# Mutating an antibody against glycine cleavage system H protein

The bacterial H protein is a small carrier that shuttles reaction intermediates between the enzymes of the glycine cleavage system. The site considered here spans several strands and neighboring loops and helices, mixing acidic side chains with aromatic and small residues.

Target sequence: MSMYFTKEHEWVKIDGNQATVGISAHAAHELGDITFVELPQVGKTVKQFDTLAGIESVKAASDIYAPVSGKVVAVNNKLEDAPELVNESAEEDGWICRLEVANAGDVSALMDAAAYAEYLKGLE

Starting antibody Fv: VH: QVQLVQSGAEVKKPGASVKVSCKASGYTFTKYFMHWVRQAPGQGLEWMGRINVRRGITKYAPRLQDRVTMTRDTSTSTVYMELSSLRSEDTAVYYCARSKLRGGLDYWGQGTTVTVSS VL: DVVMTQSPLSLPVTLGQPASISCKSSQSLLEGGRKWYLHWFQQRPGQSPRRLIYKASNRASGVPDRFSGSGSGTDFTLKISRVEAEDVGVYYCMQSIELILTFGQGTRLEIK

Computed backbone of the complex, before any changes:
Amino acid sequence: MSMYFTKEHEWVKIDGNQATVGISAHAAHELGDITFVELPQVGKTVKQFDTLAGIESVKAASDIYAPVSGKVVAVNNKLEDAPELVNESAEEDGWICRLEVANAGDVSALMDAAAYAEYLKGLE
Amino acid sequence: QVQLVQSGAEVKKPGASVKVSCKASGYTFTKYFMHWVRQAPGQGLEWMGRINVRRGITKYAPRLQDRVTMTRDTSTSTVYMELSSLRSEDTAVYYCARSKLRGGLDYWGQGTTVTVSS
Amino acid sequence: DVVMTQSPLSLPVTLGQPASISCKSSQSLLEGGRKWYLHWFQQRPGQSPRRLIYKASNRASGVPDRFSGSGSGTDFTLKISRVEAEDVGVYYCMQSIELILTFGQGTRLEIK
Repeated sequence: MSMYFTKEHEWVKIDGNQATVGISAHAAHELGDITFVELPQVGKTVKQFDTLAGIESVKAASDIYAPVSGKVVAVNNKLEDAPELVNESAEEDGWICRLEVANAGDVSALMDAAAYAEYLKGLE
Repeated sequence: QVQLVQSGAEVKKPGASVKVSCKASGYTFTKYFMHWVRQAPGQGLEWMGRINVRRGITKYAPRLQDRVTMTRDTSTSTVYMELSSLRSEDTAVYYCARSKLRGGLDYWGQGTTVTVSS
Repeated sequence: DVVMTQSPLSLPVTLGQPASISCKSSQSLLEGGRKWYLHWFQQRPGQSPRRLIYKASNRASGVPDRFSGSGSGTDFTLKISRVEAEDVGVYYCMQSIELILTFGQGTRLEIK
């Protein structure tokens, strides 16, 4: 299982042709208390960096962009009634959706954890 | 087919309150936000606030927050906007409008004329 | 609050000619290096507003392709490539970068 990050603070964990997607702990902290997650419809097809989902906190709203191209095969329904799970466990239980990966080469545009940590330092 | 149907026109005196309803149909009510926007005669659009239909959480325009209350009834797919301590400046057409998160106001009600006069 | 400024406020146009409406915001409408939380609406005489363009450049369903949106940062434009009689009305921009939504003043489009 490999984990990658986008410049927009999404993470993706890839296992074979399945990708699990969420927002980074950094993004969850910057948003503050999360009040709503707009989950995608199962069956939706997205290209890399298309809008995949949405998220809202007490102070802001943001789109969640697809880290890789694929088809939505599952969503985290717990987030409908407990969106704060994203604050509590952004990179584990706070996952947003799962994709069936369309293009394995899409990860070449993404950062691994070390590169992402360096990226965050550059934003300061 | 998405429809937002609002209650009928109201005539009120200064100091009274008005409560306008907006009944939604043709979509999953709890998956969207509902906004209220008003338009005084000959004027532009003024956003009043919105309600997260699923959670009941509201956000109001700062100039109106002391006088406006928005609620919803999920059993009837209806949102309500109540404006208290009415003034002549509150004479306007009041619209409900639906949104997805950050997607803009994609469907609008027909409008409800509220007239405040002595 | 984000201030939205439209120009012109009145736009007489000859039928069949192009039209262009400007919208400027008091702050950037960009988040995270992605696209812009700016939307355009049309209000025909006596009708409710309807959405034309969302997120700066995406046409809403059922909107003719003669309507297009562009722009970035704080400067946005709505274009109508060939004005038709049904295009008469008032056009509004609106931002949703913040939870508090704000509209421009409106641009009244009329046929000469």

All structures and mutation effects came from computation, and none was measured in the lab. Each mutant was compared with the parent sequence, meaning the best design up to that point. Residues are numbered sequentially along each chain, not by an antibody scheme.

## Heavy-chain F33M+L101N

Heavy-chain F33M+L101N was predicted to diminish binding sharply. Heavy-chain F33 had rested against target F36 and E56, while heavy-chain L101 lay across target E38, G54, I55, E56 and A61. The mutant could not be placed reliably. Lost nonpolar packing was a plausible cause, though the two mutations' effects could not be separated.

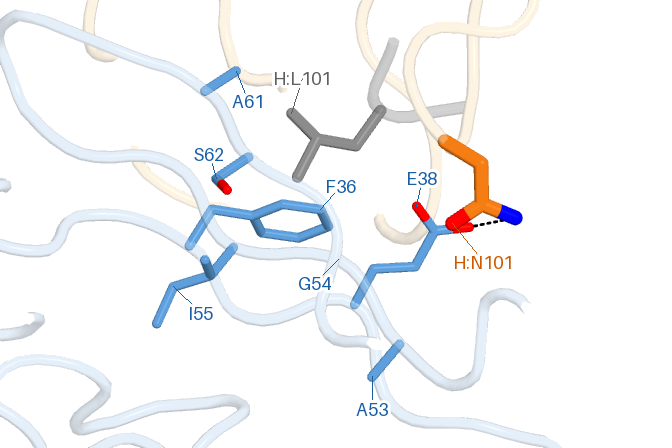
Heavy-chain L101N, with the old side chain in gray, the new one in orange, and target residues including E38, G54 and I55 in blue. Here and below, any dashes link polar atoms that lie close in one sampled model; the discussion ignores those that don't recur across predictions.

## Heavy-chain R102Y

Predicted binding was greatly reduced by heavy-chain R102Y. The arginine had touched target A61 and S62 and hydrogen-bonded to the A61 backbone. No dependable complex emerged with tyrosine, suggesting that a rigid, neutral ring was a poor substitute for a flexible cation.

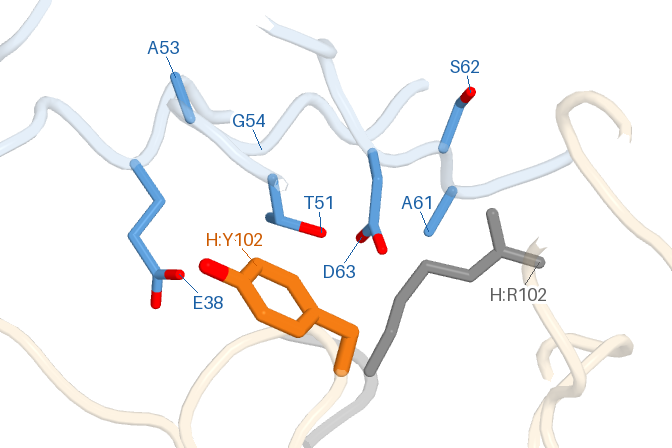
Heavy-chain R102Y overlaid on the parent pose, near target A61, S62 and D63.

## Heavy-chain L101D

Heavy-chain L101D was expected to reduce affinity severely. The mutant's binding position was uncertain, but the leucine had lain against target E38 and E56, where aspartate would probably lose hydrophobic contact and meet charge repulsion.

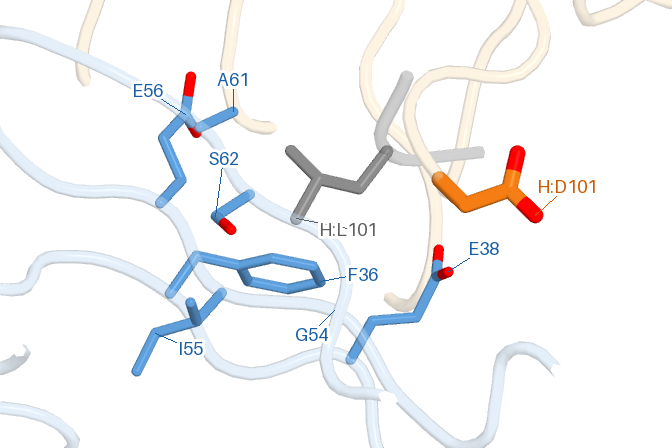
Heavy-chain L101D overlaid on the parent pose, near target E38, I55 and E56.

## Light-chain G32A

Light-chain G32A was predicted to boost binding. Glycine had only grazed target E8, whereas alanine settled against both E8 and Y65. Light-chain E31 also gained contact with target Y65, although light-chain R34 lost its salt bridge to target E8. The added packing apparently outweighed that loss, and this mutant became the parent sequence.

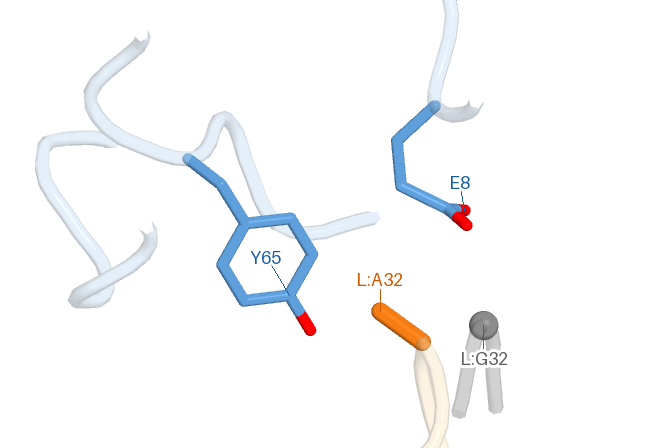
Light-chain G32A beside target E8 and Y65, with the old binder overlaid on the new pose.

## Heavy-chain R102G

With heavy-chain R102G, predicted binding was drastically reduced. In the updated parent sequence, this arginine formed a salt bridge with target D63 alongside its contacts with A61 and S62. Glycine offered no side chain to replace it, and the mutant yielded no trustworthy complex.

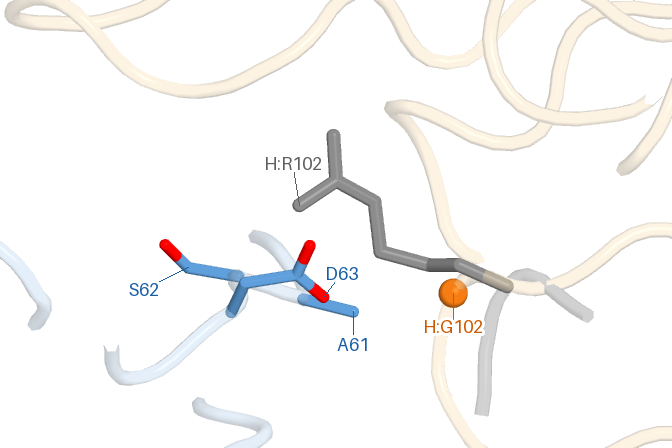
Heavy-chain R102G with target A61, S62 and D63.

## Heavy-chain L101F

Heavy-chain L101F was expected to enhance affinity. Phenylalanine kept most of leucine's neighbors and also reached target F36 and S62. Its backbone hydrogen bond to target E38 disappeared, as did packing between heavy-chain F33 and target E56, and between heavy-chain K100 and target E38. The broad nonpolar ring presumably covered these strands well enough to compensate. The mutation was carried forward.

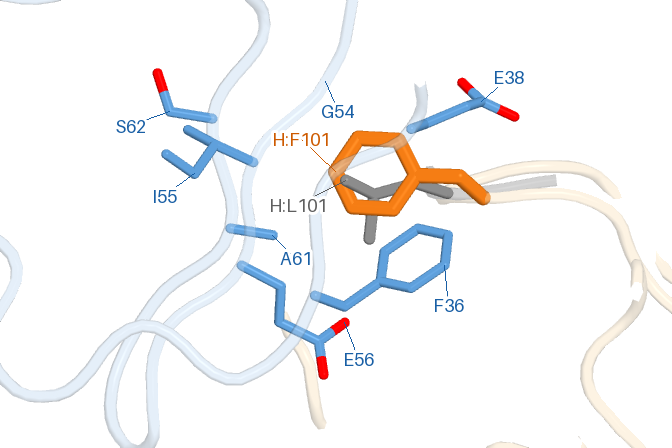
Heavy-chain L101F among target F36, E38, G54, I55, A61 and S62.

## Heavy-chain N52I + light-chain K35N

Predicted binding was improved by heavy-chain N52I + light-chain K35N. On the heavy chain, isoleucine turned a marginal contact with target F36 into hydrophobic packing. On the light chain, lysine had merely brushed target T51, while asparagine hydrogen-bonded to both T51 and D63. Light-chain L99 also gained contact with target A61, though light-chain E31 came close to the like-charged target D63. Either mutation could have driven the gain, and both entered the parent sequence.

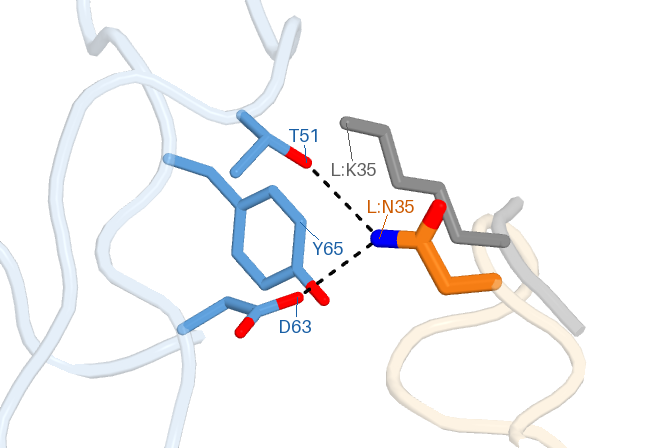
Light-chain K35N with target T51, D63 and Y65.

## Heavy-chain R54N+R55Y

Heavy-chain R54N+R55Y was predicted to diminish binding. Heavy-chain R54 had formed salt bridges with target E80 and D81, but asparagine found no lasting partner. At position 55, tyrosine exchanged arginine's contacts with target P83 and the T35 backbone for contacts with F36 and E80. Removing two positive charges beside an acidic patch probably cost more than the ring recovered.

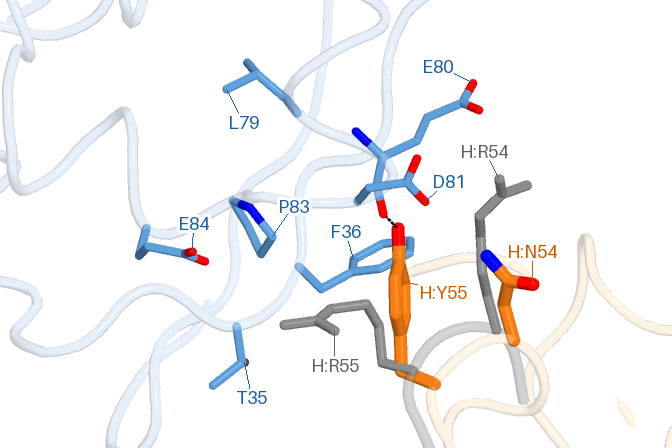
Heavy-chain R54N+R55Y near target T35, F36, E80, D81 and P83.

## Heavy-chain R102Q

Heavy-chain R102Q was expected to reduce affinity greatly. Glutamine could offer hydrogen bonds but could not reproduce arginine's salt bridge to target D63. That pointed to a role for charge, although the modelled complex was too uncertain to show the new contacts.

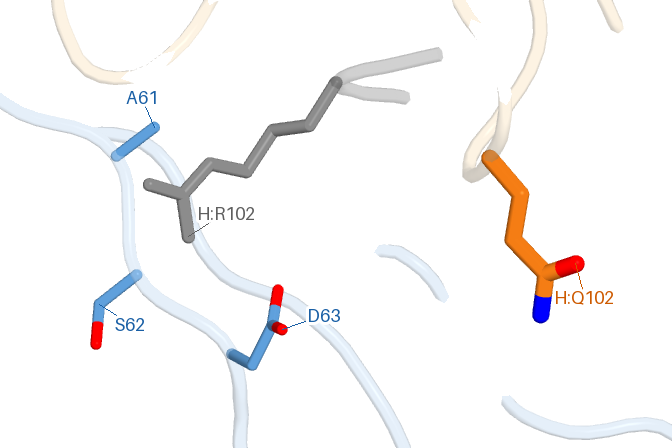
Heavy-chain R102Q overlaid on the parent pose, beside target A61, S62 and D63.

## Heavy-chain K100N + light-chain Y37H

Predicted binding was reduced for heavy-chain K100N + light-chain Y37H. Heavy-chain position 100 only skimmed target E38 before and after. Light-chain Y37, a framework residue, had hydrogen-bonded to target D63, which the shorter histidine scarcely reached. The missing bond may explain the decline, but losing lysine's charge could also have contributed.

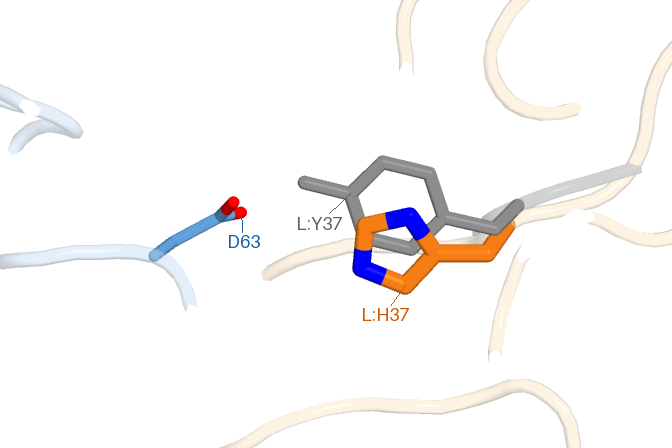
Light-chain Y37H with target D63.

## Heavy-chain R55K + light-chain L99Y

Heavy-chain R55K + light-chain L99Y was expected to reduce affinity. Lysine kept the charge but bonded to the backbone of target D81 instead of T35, and left target P83. Light-chain L99 had nestled against target E56, K59, A60 and A61, whereas tyrosine made only faint contact with K59, perhaps because it was too bulky. Hydrogen bonds gained elsewhere apparently did not offset the combined losses.

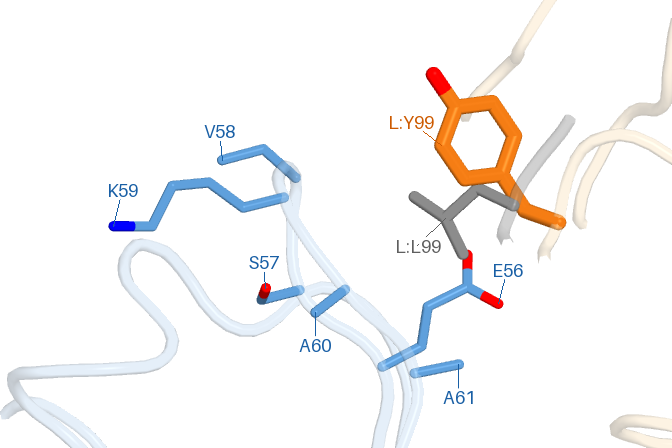
Light-chain L99Y beside the target stretch from E56 to A61.

## Heavy-chain R102M

Heavy-chain R102M was predicted to diminish binding steeply. Methionine preserved the contact with target A61 but lost the salt bridge to D63, and light-chain E31 lost hydrogen bonds to target D63 and Y65. A long, flexible side chain seemed insufficient without arginine's charged tip.

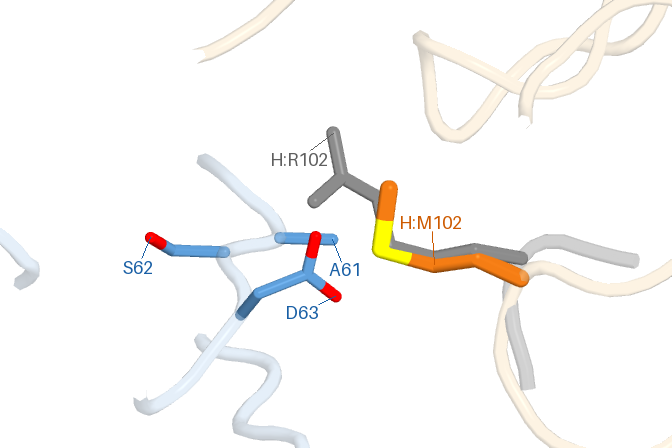
Heavy-chain R102M with target A61, S62 and D63.

## Heavy-chain F101Y

Predicted binding was strongly reduced by heavy-chain F101Y. Phenylalanine had covered target F36, E38, G54, I55, E56 and A61, but tyrosine retained only F36. The antibody shifted, losing contacts with target T35 and F49 as well. The snug site probably could not accommodate the added hydroxyl.

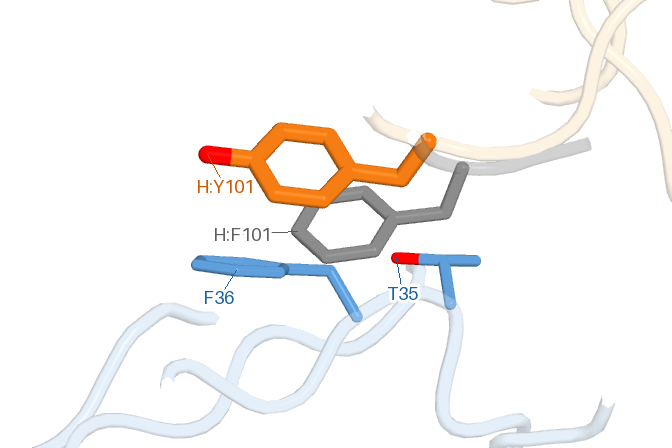
Heavy-chain F101Y near target T35 and F36, with the old binder overlaid on the new pose.

## Light-chain A32W

Light-chain A32W left predicted binding essentially unchanged. Tryptophan kept alanine's contacts with target E8 and Y65, reached F49, and hydrogen-bonded to Y65 through its backbone. Meanwhile, light-chain R34 lost its hold on target F49 and Y65. The gains and losses appeared to cancel, and the parent sequence kept alanine.

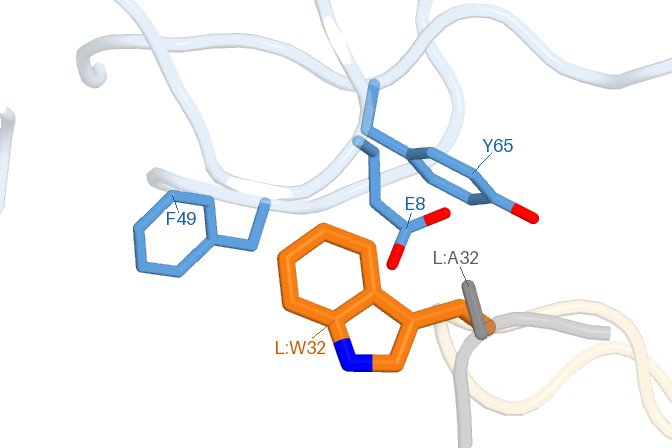
Light-chain A32W with target E8, F49 and Y65.

## Heavy-chain I52D

Heavy-chain I52D was expected to reduce affinity. Isoleucine had leaned on target F36, while aspartate hardly met T35 or F36. A short, charged side chain was likely a poor partner for that aromatic ring.

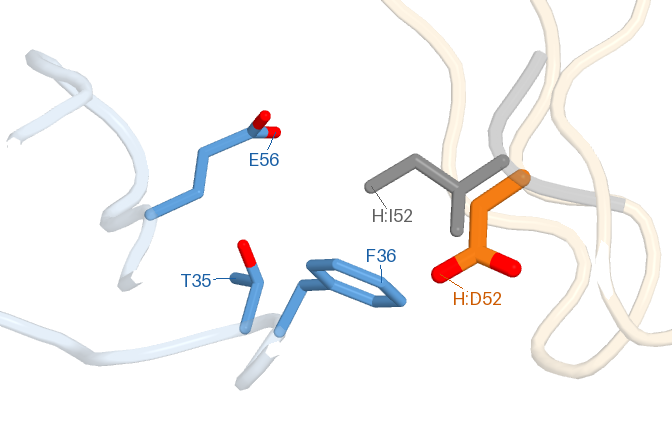
Heavy-chain I52D near target T35, F36 and E56.

## Heavy-chain N52I+L101F with light-chain G32A+K35N

The best design overall combined heavy-chain N52I+L101F with light-chain G32A+K35N. Its predicted binding was greatly improved over the start, and its interface was modelled with confidence.

Final sequence: VH: QVQLVQSGAEVKKPGASVKVSCKASGYTFTKYFMHWVRQAPGQGLEWMGRIIVRRGITKYAPRLQDRVTMTRDTSTSTVYMELSSLRSEDTAVYYCARSKFRGGLDYWGQGTTVTVSS VL: DVVMTQSPLSLPVTLGQPASISCKSSQSLLEAGRNWYLHWFQQRPGQSPRRLIYKASNRASGVPDRFSGSGSGTDFTLKISRVEAEDVGVYYCMQSIELILTFGQGTRLEIK

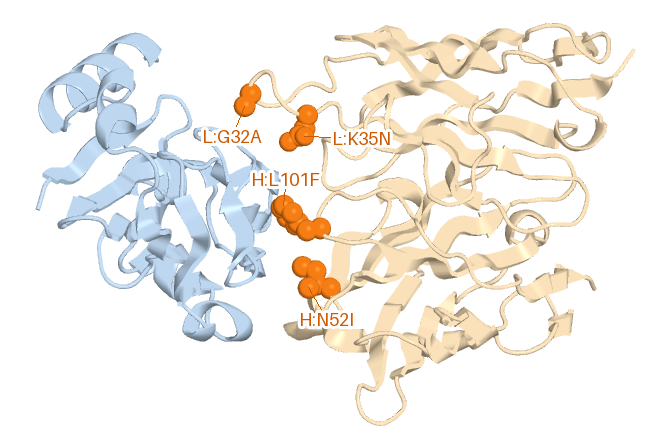
The final complex, with the target in pale blue, the antibody in pale orange, and side chains that differ from the start as orange spheres.

## What this target wants from a binder

The predictions favored a nonpolar center flanked by positive charges and hydrogen-bond donors. Two heavy-chain CDR3 positions were especially sensitive. Position 101 did best with phenylalanine against the target strands, ahead of leucine and far ahead of aspartate or tyrosine. Position 102 favored arginine near target D63, and every neutral replacement tried fared much worse.

Around that center, the favored heavy chain had hydrophobic F33 and I52 against target F36, R50 paired with target E56, R54 beside target E80 and D81, and R55 reaching the target T35 backbone. The favored light chain offered hydrogen bonds to target D63 from N35 and Y37, with L99 packing near target K59. Several of these preferences rested on paired mutations, and heavy-chain R50 was never varied. At light-chain position 32, alanine was enough.

The predictions argued against placing acidic residues at heavy-chain 52 or 101, adding a hydroxyl to the heavy-chain 101 ring, or removing the positive charges that paired with the target's acids.